The target is the HTH araC/xylS-type domain of the transcriptional activator RhaR from Pectobacterium carotovorum subsp. carotovorum.

Target sequence: DMLMNALRASIAAPFRFEAFCEQHHFSARSLRSRFKEQTGMSVPHYLRQLRLCKAMELLRYDLQTIGDIAALCGFEDSNYFSVVFHQAFGVSPSAYRQR

Starting minibinder sequence: SEEFEALLGDSPEERIEAMKRRLREIAEEYGLSPDELEEVSERPVAAVFEDWEGYEDLDEDDQEEFPEDLFLAYLAIKERIKQRAAAKARAAAQ

Folding the sequences together gives this model.
């Protein structure tokens, strides 16, 4: 619960898993295992899914550039964002937007 | 993908080295120096490592997923190599 809320709050910014664990006195290894058991995916992949879902929303309702939308969703490189988006959804961000 | 399958190794480390070797070959084909390759690789690699902070401490299933995410960075770097080479070619034509 606390980790999922922190991930949702970190869509637009880097998330530092080990710092989160230190701040909240969690064992990093134990928390990763519990998270994977509960959600079925690793912490990095869960955060990426949150970011991609946000990107889909912004592409549909926002007039900003693809690069600006990538940055708003926490992707530091727009080429990487486009590759990750296409891998997940089968279309480029620009193609998705034009629908 | 076919390209990802061609880069398969017996271990995650072997897959990473295969990707690095292939990128050096591609950079060479496009006329980029090793320093230029490092420059275009920095951000895509950083994005994956930021997502996978603490990779050595992850369990076996997570360690198998990390090379697949690195492959996405690999694809992004290939595109940046092409962009950099095109920019150099335009500058040289002046």
């Amino acid at each position: 619960d606390m980790l999922m809320n922190a991930l949702r709050a970190s869509i637009a910014a880097p998330f530092r898993f080990e710092a989160f664990c230190e701040q909240h006195h969690f064992s990093a290894r134990s928390l990763r295992s519990r998270f994977k058991e509960q959600t079925g995916m690793s912490v990095p992949h869960y955060l990426r899914q949150l970011r991609l879902c946000k990107a889909m929303e912004l592409l549909r309702y926002d007039l900003q550039t693809i690069g600006d939308i990538a940055a708003l969703c926490g992707f530091e490189d727009s080429n990487y964002f486009s590759v990750v988006f296409h891998q997940a959804f089968g279309v480029s961000p620009s193609a998705y937007r034009q629908r | 993908s076919e390209e990802f399958e061609a880069l398969l190794g017996d271990s995650p480390e072997e897959r990473i080295e295969a990707m690095k070797r292939r990128l050096r070959e591609i950079a060479e084909e496009y006329g980029l120096s090793p320093d230029e390759l490092e420059e275009v690789s920095e951000r895509p690699v950083a994005a994956v490592f930021e997502d996978w902070e603490g990779y050595e401490d992850l369990d076996e299933d997570d360690q198998e997923e990390f090379p697949e995410d690195l492959f996405l960075a690999y694809l992004a770097i290939k595109e940046r190599i092409k962009q950099r080479a095109a920019a150099k070619a335009r500058a040289a034509a002046q």

Every structure and effect described here was predicted by computation rather than measured.

The first variant, A76S, changed a binder alanine in helix 4 that lay against target N79 and Y80. With A76S, the binder was predicted to grip the target worse, and the starting design remained the running best. The variant could not be placed reliably on the target. A hydroxyl may be costly to bury where a methyl group had fitted.

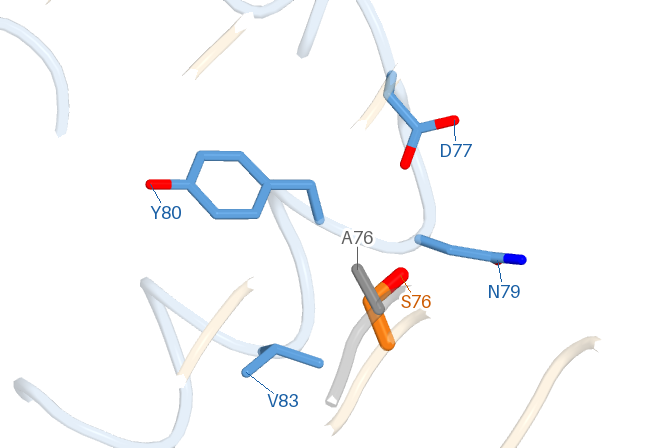
A76S near target D77, N79, Y80 and V83, with the old side chain in gray, the new one in orange and target residues in blue. Here and below, any dashes link polar atoms that lie close in one sampled model; the description keeps to bonds found in a majority of the models.

L72F enlarged a helix 4 leucine that touched target V83 and Q87. Following L72F, the complex showed impaired predicted binding, and the substitution was set aside. No dependable binding arrangement emerged, so the rigid ring may have been hard to accommodate in the otherwise unchanged starting interface.

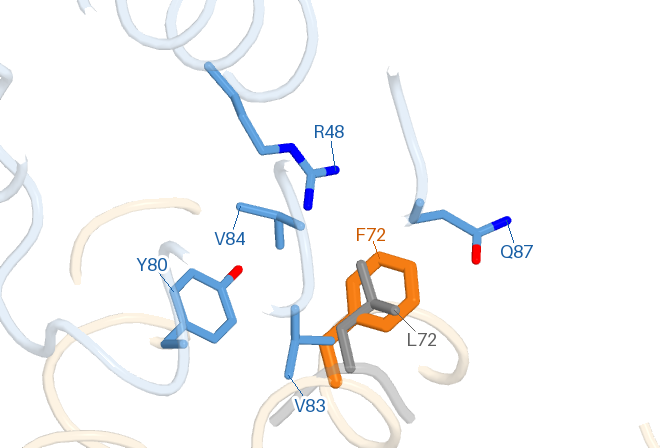
Binder substitution L72F beside target R48, Y80, V83, V84 and Q87.

P44L+A47L+L72F combined that phenylalanine with substitutions in helix 3, where binder P44 touched target D77 and binder A47 touched target Y80. Predicted binding was greatly improved, and this variant became the running best. Binder F72 contacted target Y80, V83, V84 and Q87, while L44 lay against target D77 and Y80, and L47 against target E76. Binder R43 gained a salt bridge to target E76 and binder D69 a hydrogen bond to target Y80, although binder E50 lost its bridge to target R16. Since L72F alone had been unfavorable, one or both leucines may have helped seat the ring, but the gain belongs to the combination.

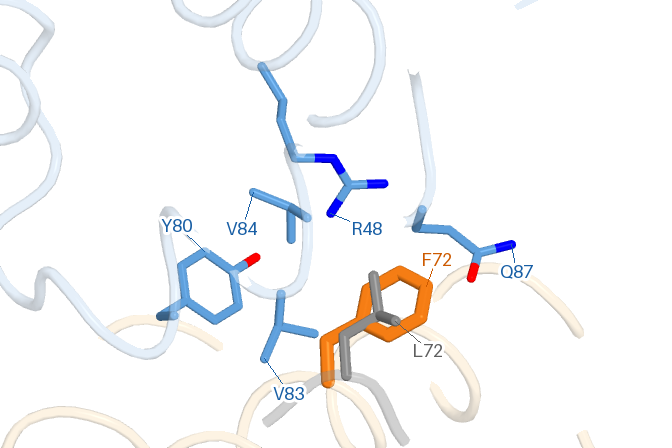
The L72F substitution of P44L+A47L+L72F, with target R48, Y80, V83, V84 and Q87.

R43E reversed the charge of the helix 3 arginine paired with target E76. Computationally, the binder carrying R43E bound far less favorably than the running best and was dropped. Its position on the target was uncertain. The likely cause was the exchange of a salt bridge for repulsion between carboxylates.

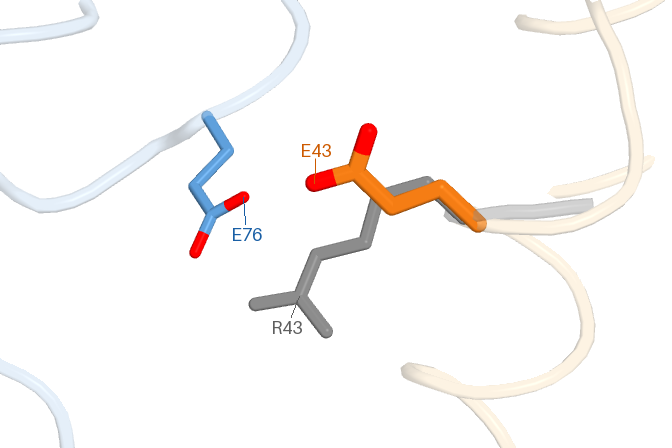
R43E near target E76, with the variant laid onto the earlier design's pose.

D51M+F72D+R80K altered binder D51 in helix 3, which grazed target P44, along with the F72 ring and helix 4 residue R80, which formed a salt bridge with target D77 and touched target N79. In this variant, the modelled interaction was greatly weakened, and nothing was kept. There was no reliable complex to inspect. Placing a charge against target Y80, V83 and V84 was plausibly costly, though the other substitutions may have contributed.

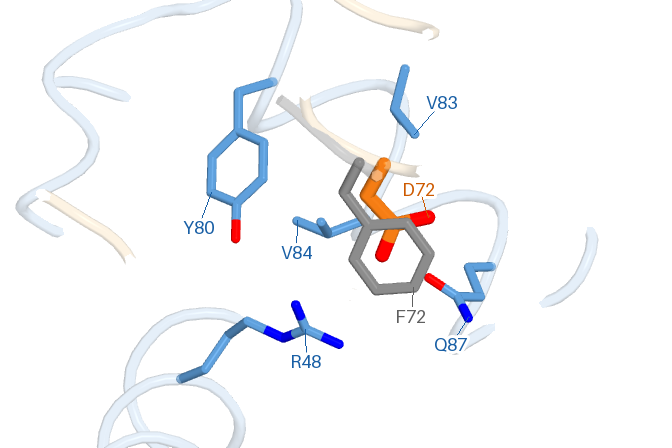
Binder substitution F72D with target R48, Y80, V83, V84 and Q87.

D51E+E53S+A73I lengthened binder D51 near target P44, shortened loop residue E53, which rested on target E18, and enlarged A73 in helix 4, which brushed target Y80. With these substitutions, the binder was predicted to grip far worse, so the running best stood. Binder I73 pressed against target Y80 and E51 just reached the same ring, but S53 held no lasting contact. Binder W52 lost target S42 and P44, and binder L47 lost target E76. Crowding at the tyrosine or loosening of the loop could have been responsible.

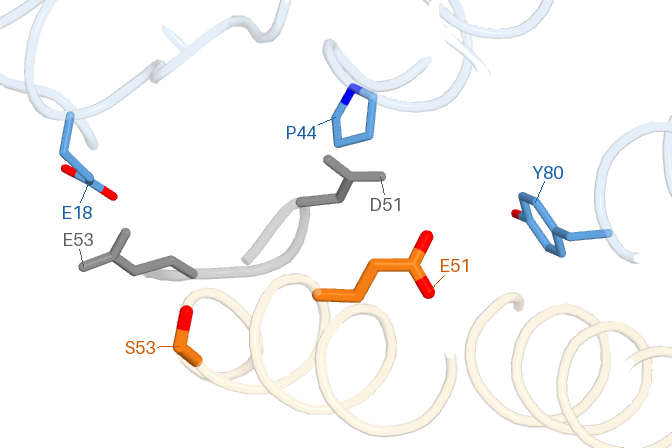
Binder substitutions E53S and D51E with target E18, P44 and Y80.

F72I put a branched aliphatic side chain in place of the ring that spanned target Y80, V83, V84 and Q87. Following F72I, the complex showed severely impaired binding in the prediction, and phenylalanine stayed. Isoleucine still touched target Y80, V83 and V84 but no longer Q87, and binder D69 lost its hydrogen bond to target Y80. Hydrophobicity alone seemed insufficient here, with the reach and flat face of the ring probably mattering too.

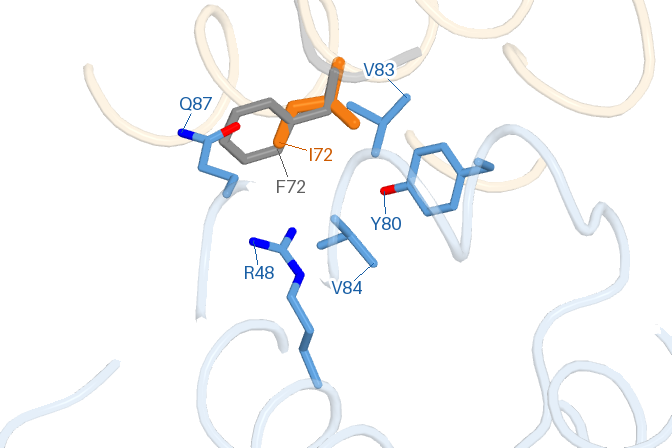
Binder substitution F72I among target R48, Y80, V83, V84 and Q87.

W52L+E68H+F72M replaced the same ring, the helix 3 tryptophan lying on target S42 and P44, and a helix 4 glutamate that skimmed target Q87. Binding was predicted to be much weaker than for the running best, and the variant was discarded. It had no trustworthy placement on the target. Losing both aromatic side chains may have removed too much packing surface, but the individual effects could not be separated.

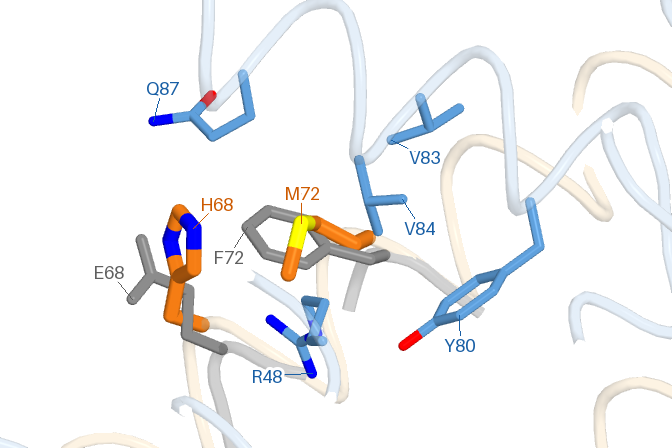
Binder substitutions F72M and E68H with target R48, Y80, V83, V84 and Q87.

E53R put a positive charge at the binder loop position that touched target E18. Computationally, the binder carrying E53R bound very unfavorably compared with the running best, so glutamate was retained. The arginine formed no stable target contact, despite the chance of pairing opposite charges. Binder D62 switched its salt bridge from target K36 to R32, binder W52 lost target S42, and binder D69 lost its hydrogen bond to target Y80. Glutamate may help position the loop, which would also fit the earlier variant containing E53S.

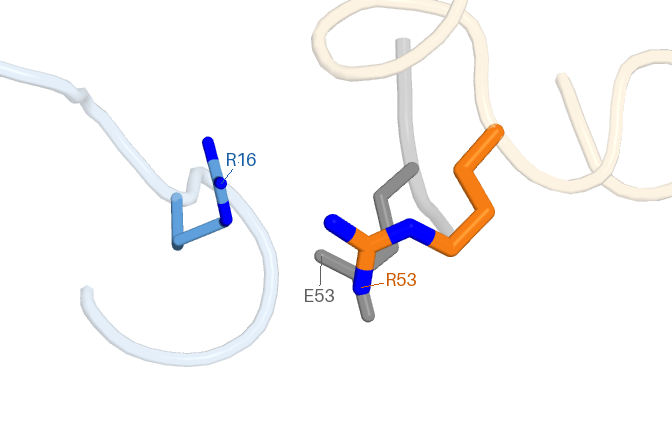
E53R near target R16, with the old binder laid onto the new pose.

D61E added a methylene group to a helix 4 aspartate in marginal contact with target K36. In the D61E variant, the predicted interaction was strengthened, making it the running best. The glutamate still only grazed the lysine, so the contacts did not explain the gain. A longer side chain might bring its charge toward the lysine more easily.

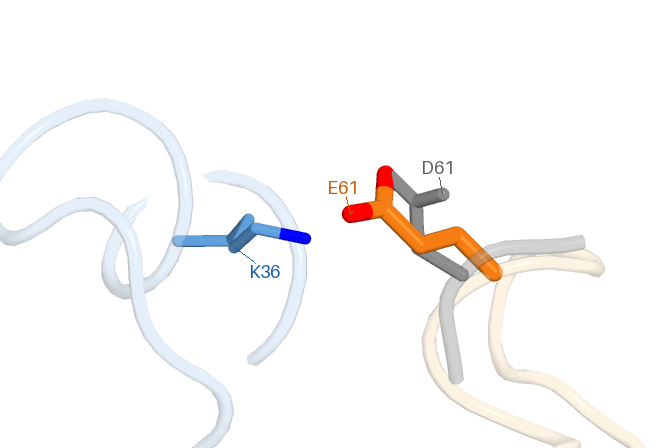
Binder substitution D61E beside target K36.

L7F+S41F+P67R changed residues in binder helices 1, 3 and 4, respectively, none in steady contact with the target. With L7F+S41F+P67R, the binder was expected to grip the target better, and all three were carried forward. The new side chains made no steady contact either, but binder E61 gained a salt bridge to target K36, while binder D69 lost its hydrogen bond to target Y80. The effect was presumably indirect, perhaps through a more regular helix 4 without proline, though no substitution was tested alone.

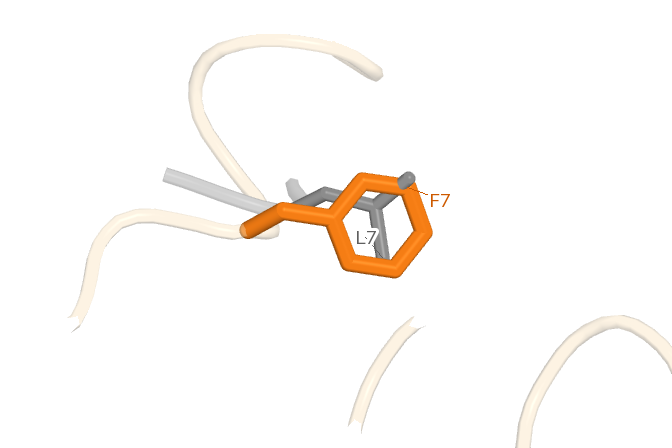
Binder substitution L7F, with no target residue close enough to be drawn.

L44F+D62S+A76N changed binder L44, which lay on target D77 and Y80, binder D62, which paired with target K36, and binder A76, which sat against target N79 and Y80. Following these substitutions, the modelled complex showed greatly impaired binding, and none was kept. The binder shifted, with F44 on target N79, Y80 and V83, N76 on target V83, and S62 without a steady partner. Binder F72 lost target Y80 and V84, and binder D59 lost its salt bridge to target K36. Added bulk may have displaced the ring while the lost charge reduced attraction to the lysine.

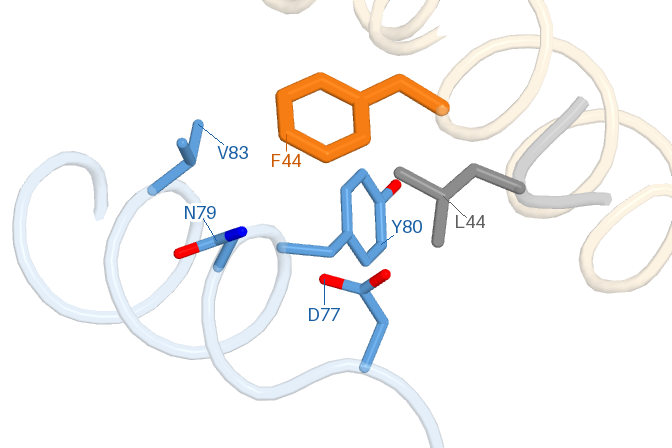
Binder substitution L44F with target D77, N79, Y80 and V83.

D69S removed the charge from a helix 4 residue that formed a salt bridge with target R48. Predicted binding was essentially unchanged relative to the running best, which kept its aspartate. Serine made a hydrogen bond to the same arginine, while binder D62 gained contact with target S42 and binder A73 with target Y80. A neutral polar partner apparently could stand in for the charged one.

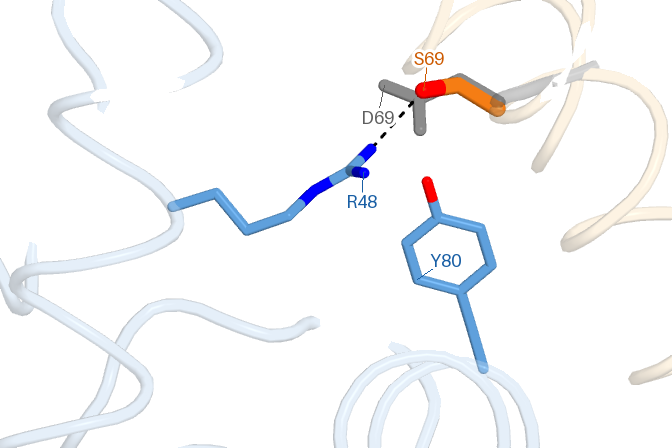
Binder substitution D69S beside target R48 and Y80.

D51E+A76G+E79M revisited binder D51, at the edge of target P44, and binder A76, against target N79 and Y80, and also changed E79 in helix 4, which touched target N79. Computationally, this binder bound comparably to the running best and was not adopted. Binder M79 contacted target N79 and S82, G76 lightly touched target N79, Y80 and V83, and E51 brushed target P44 and R48. Each change may have been tolerated, or the methionine may have offset packing lost with the alanine.

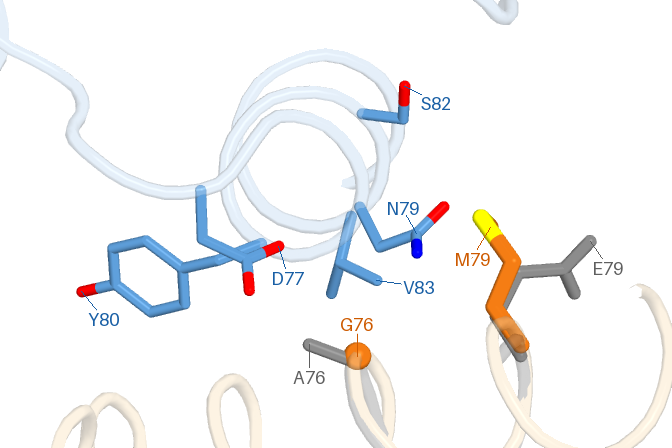
Binder substitutions A76G and E79M with target D77, N79, Y80, S82 and V83.

D69L placed a nonpolar side chain at the binder position paired with target R48. In the D69L variant, the computed interaction was greatly weakened, and the running best stood. Leucine lay against the arginine, which now formed a salt bridge with binder E65. Given that serine had been tolerated, the likely problem was a bulky hydrocarbon unable to hydrogen-bond to the arginine, more than the missing charge.

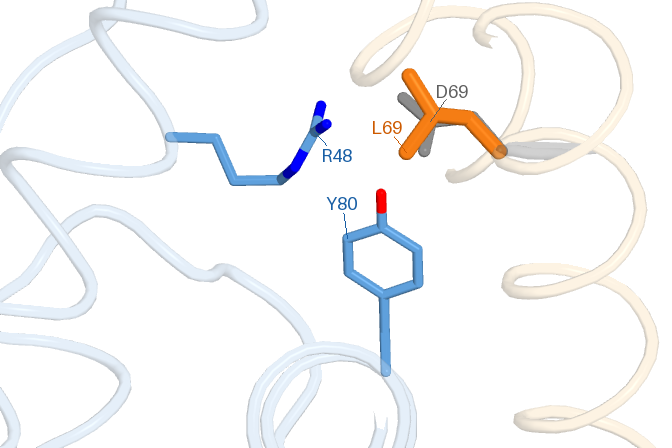
Binder substitution D69L beside target R48 and Y80.

E50Q neutralized a helix 3 glutamate that, in the running best, again formed a salt bridge with target R16. With E50Q, the binder was predicted to grip the target about the same, and the substitution was not kept. Glutamine made only glancing contact with target F15 and R16, suggesting that this salt bridge contributed little.

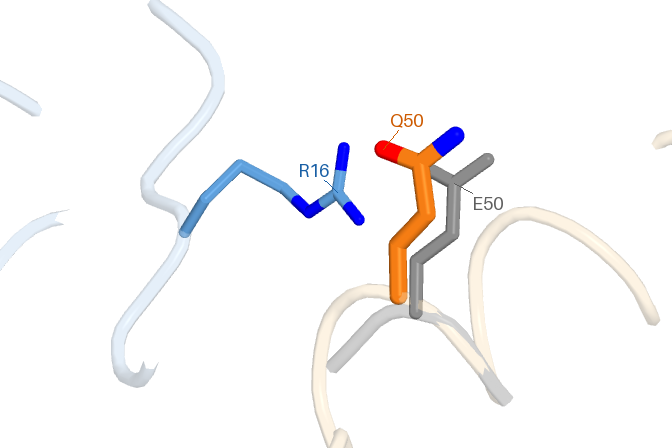
Binder substitution E50Q beside target R16.

The best design overall carried L7F+S41F+P44L+A47L+D61E+P67R+L72F. It was predicted to bind far better than the starting design, with a confidently modelled interface.

Final sequence: SEEFEAFLGDSPEERIEAMKRRLREIAEEYGLSPDELEEVFERLVALVFEDWEGYEDLDEEDQEEFREDLFFAYLAIKERIKQRAAAKARAAAQ

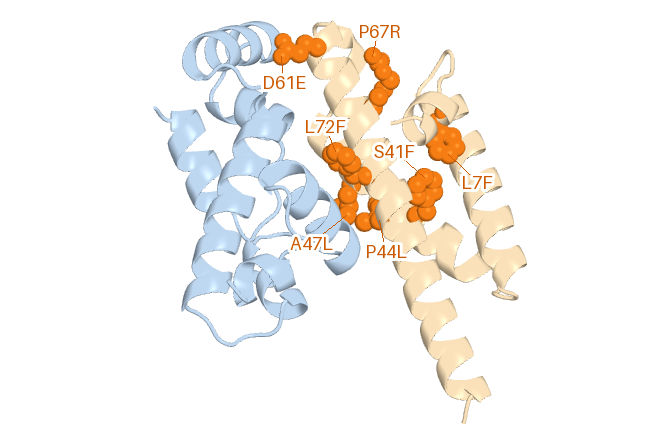
The whole final complex, with the target in pale blue, the binder in pale orange and side chains that differ from the start as orange spheres.

The predictions favor a binder that covers target Y80, V83, V84 and Q87 with phenylalanine at position 72, accompanied by leucines at 44 and 47, since the ring did not help on its own. Binder position 76 appears best kept small and without a polar side chain. Binder W52 packs against target S42 and P44, though it was never changed alone.

Around this packing, the predictions favor binder R43 facing target E76, glutamate at loop position 53, and a hydrogen-bonding aspartate or serine at 69 facing target R48. Acidic binder residues 59, 61 and 62 surround target K36, with glutamate preferred over aspartate at 61, whereas the charge at 50 appears dispensable. Binder F7, F41 and R67 are favored as a group despite making no steady target contact. The predictions argue against reversing the charge at 43 or 53, putting leucine at 69, or replacing the seated ring at 72 and, less certainly, against adding bulk at 73 or 76 or going beyond leucine at 44.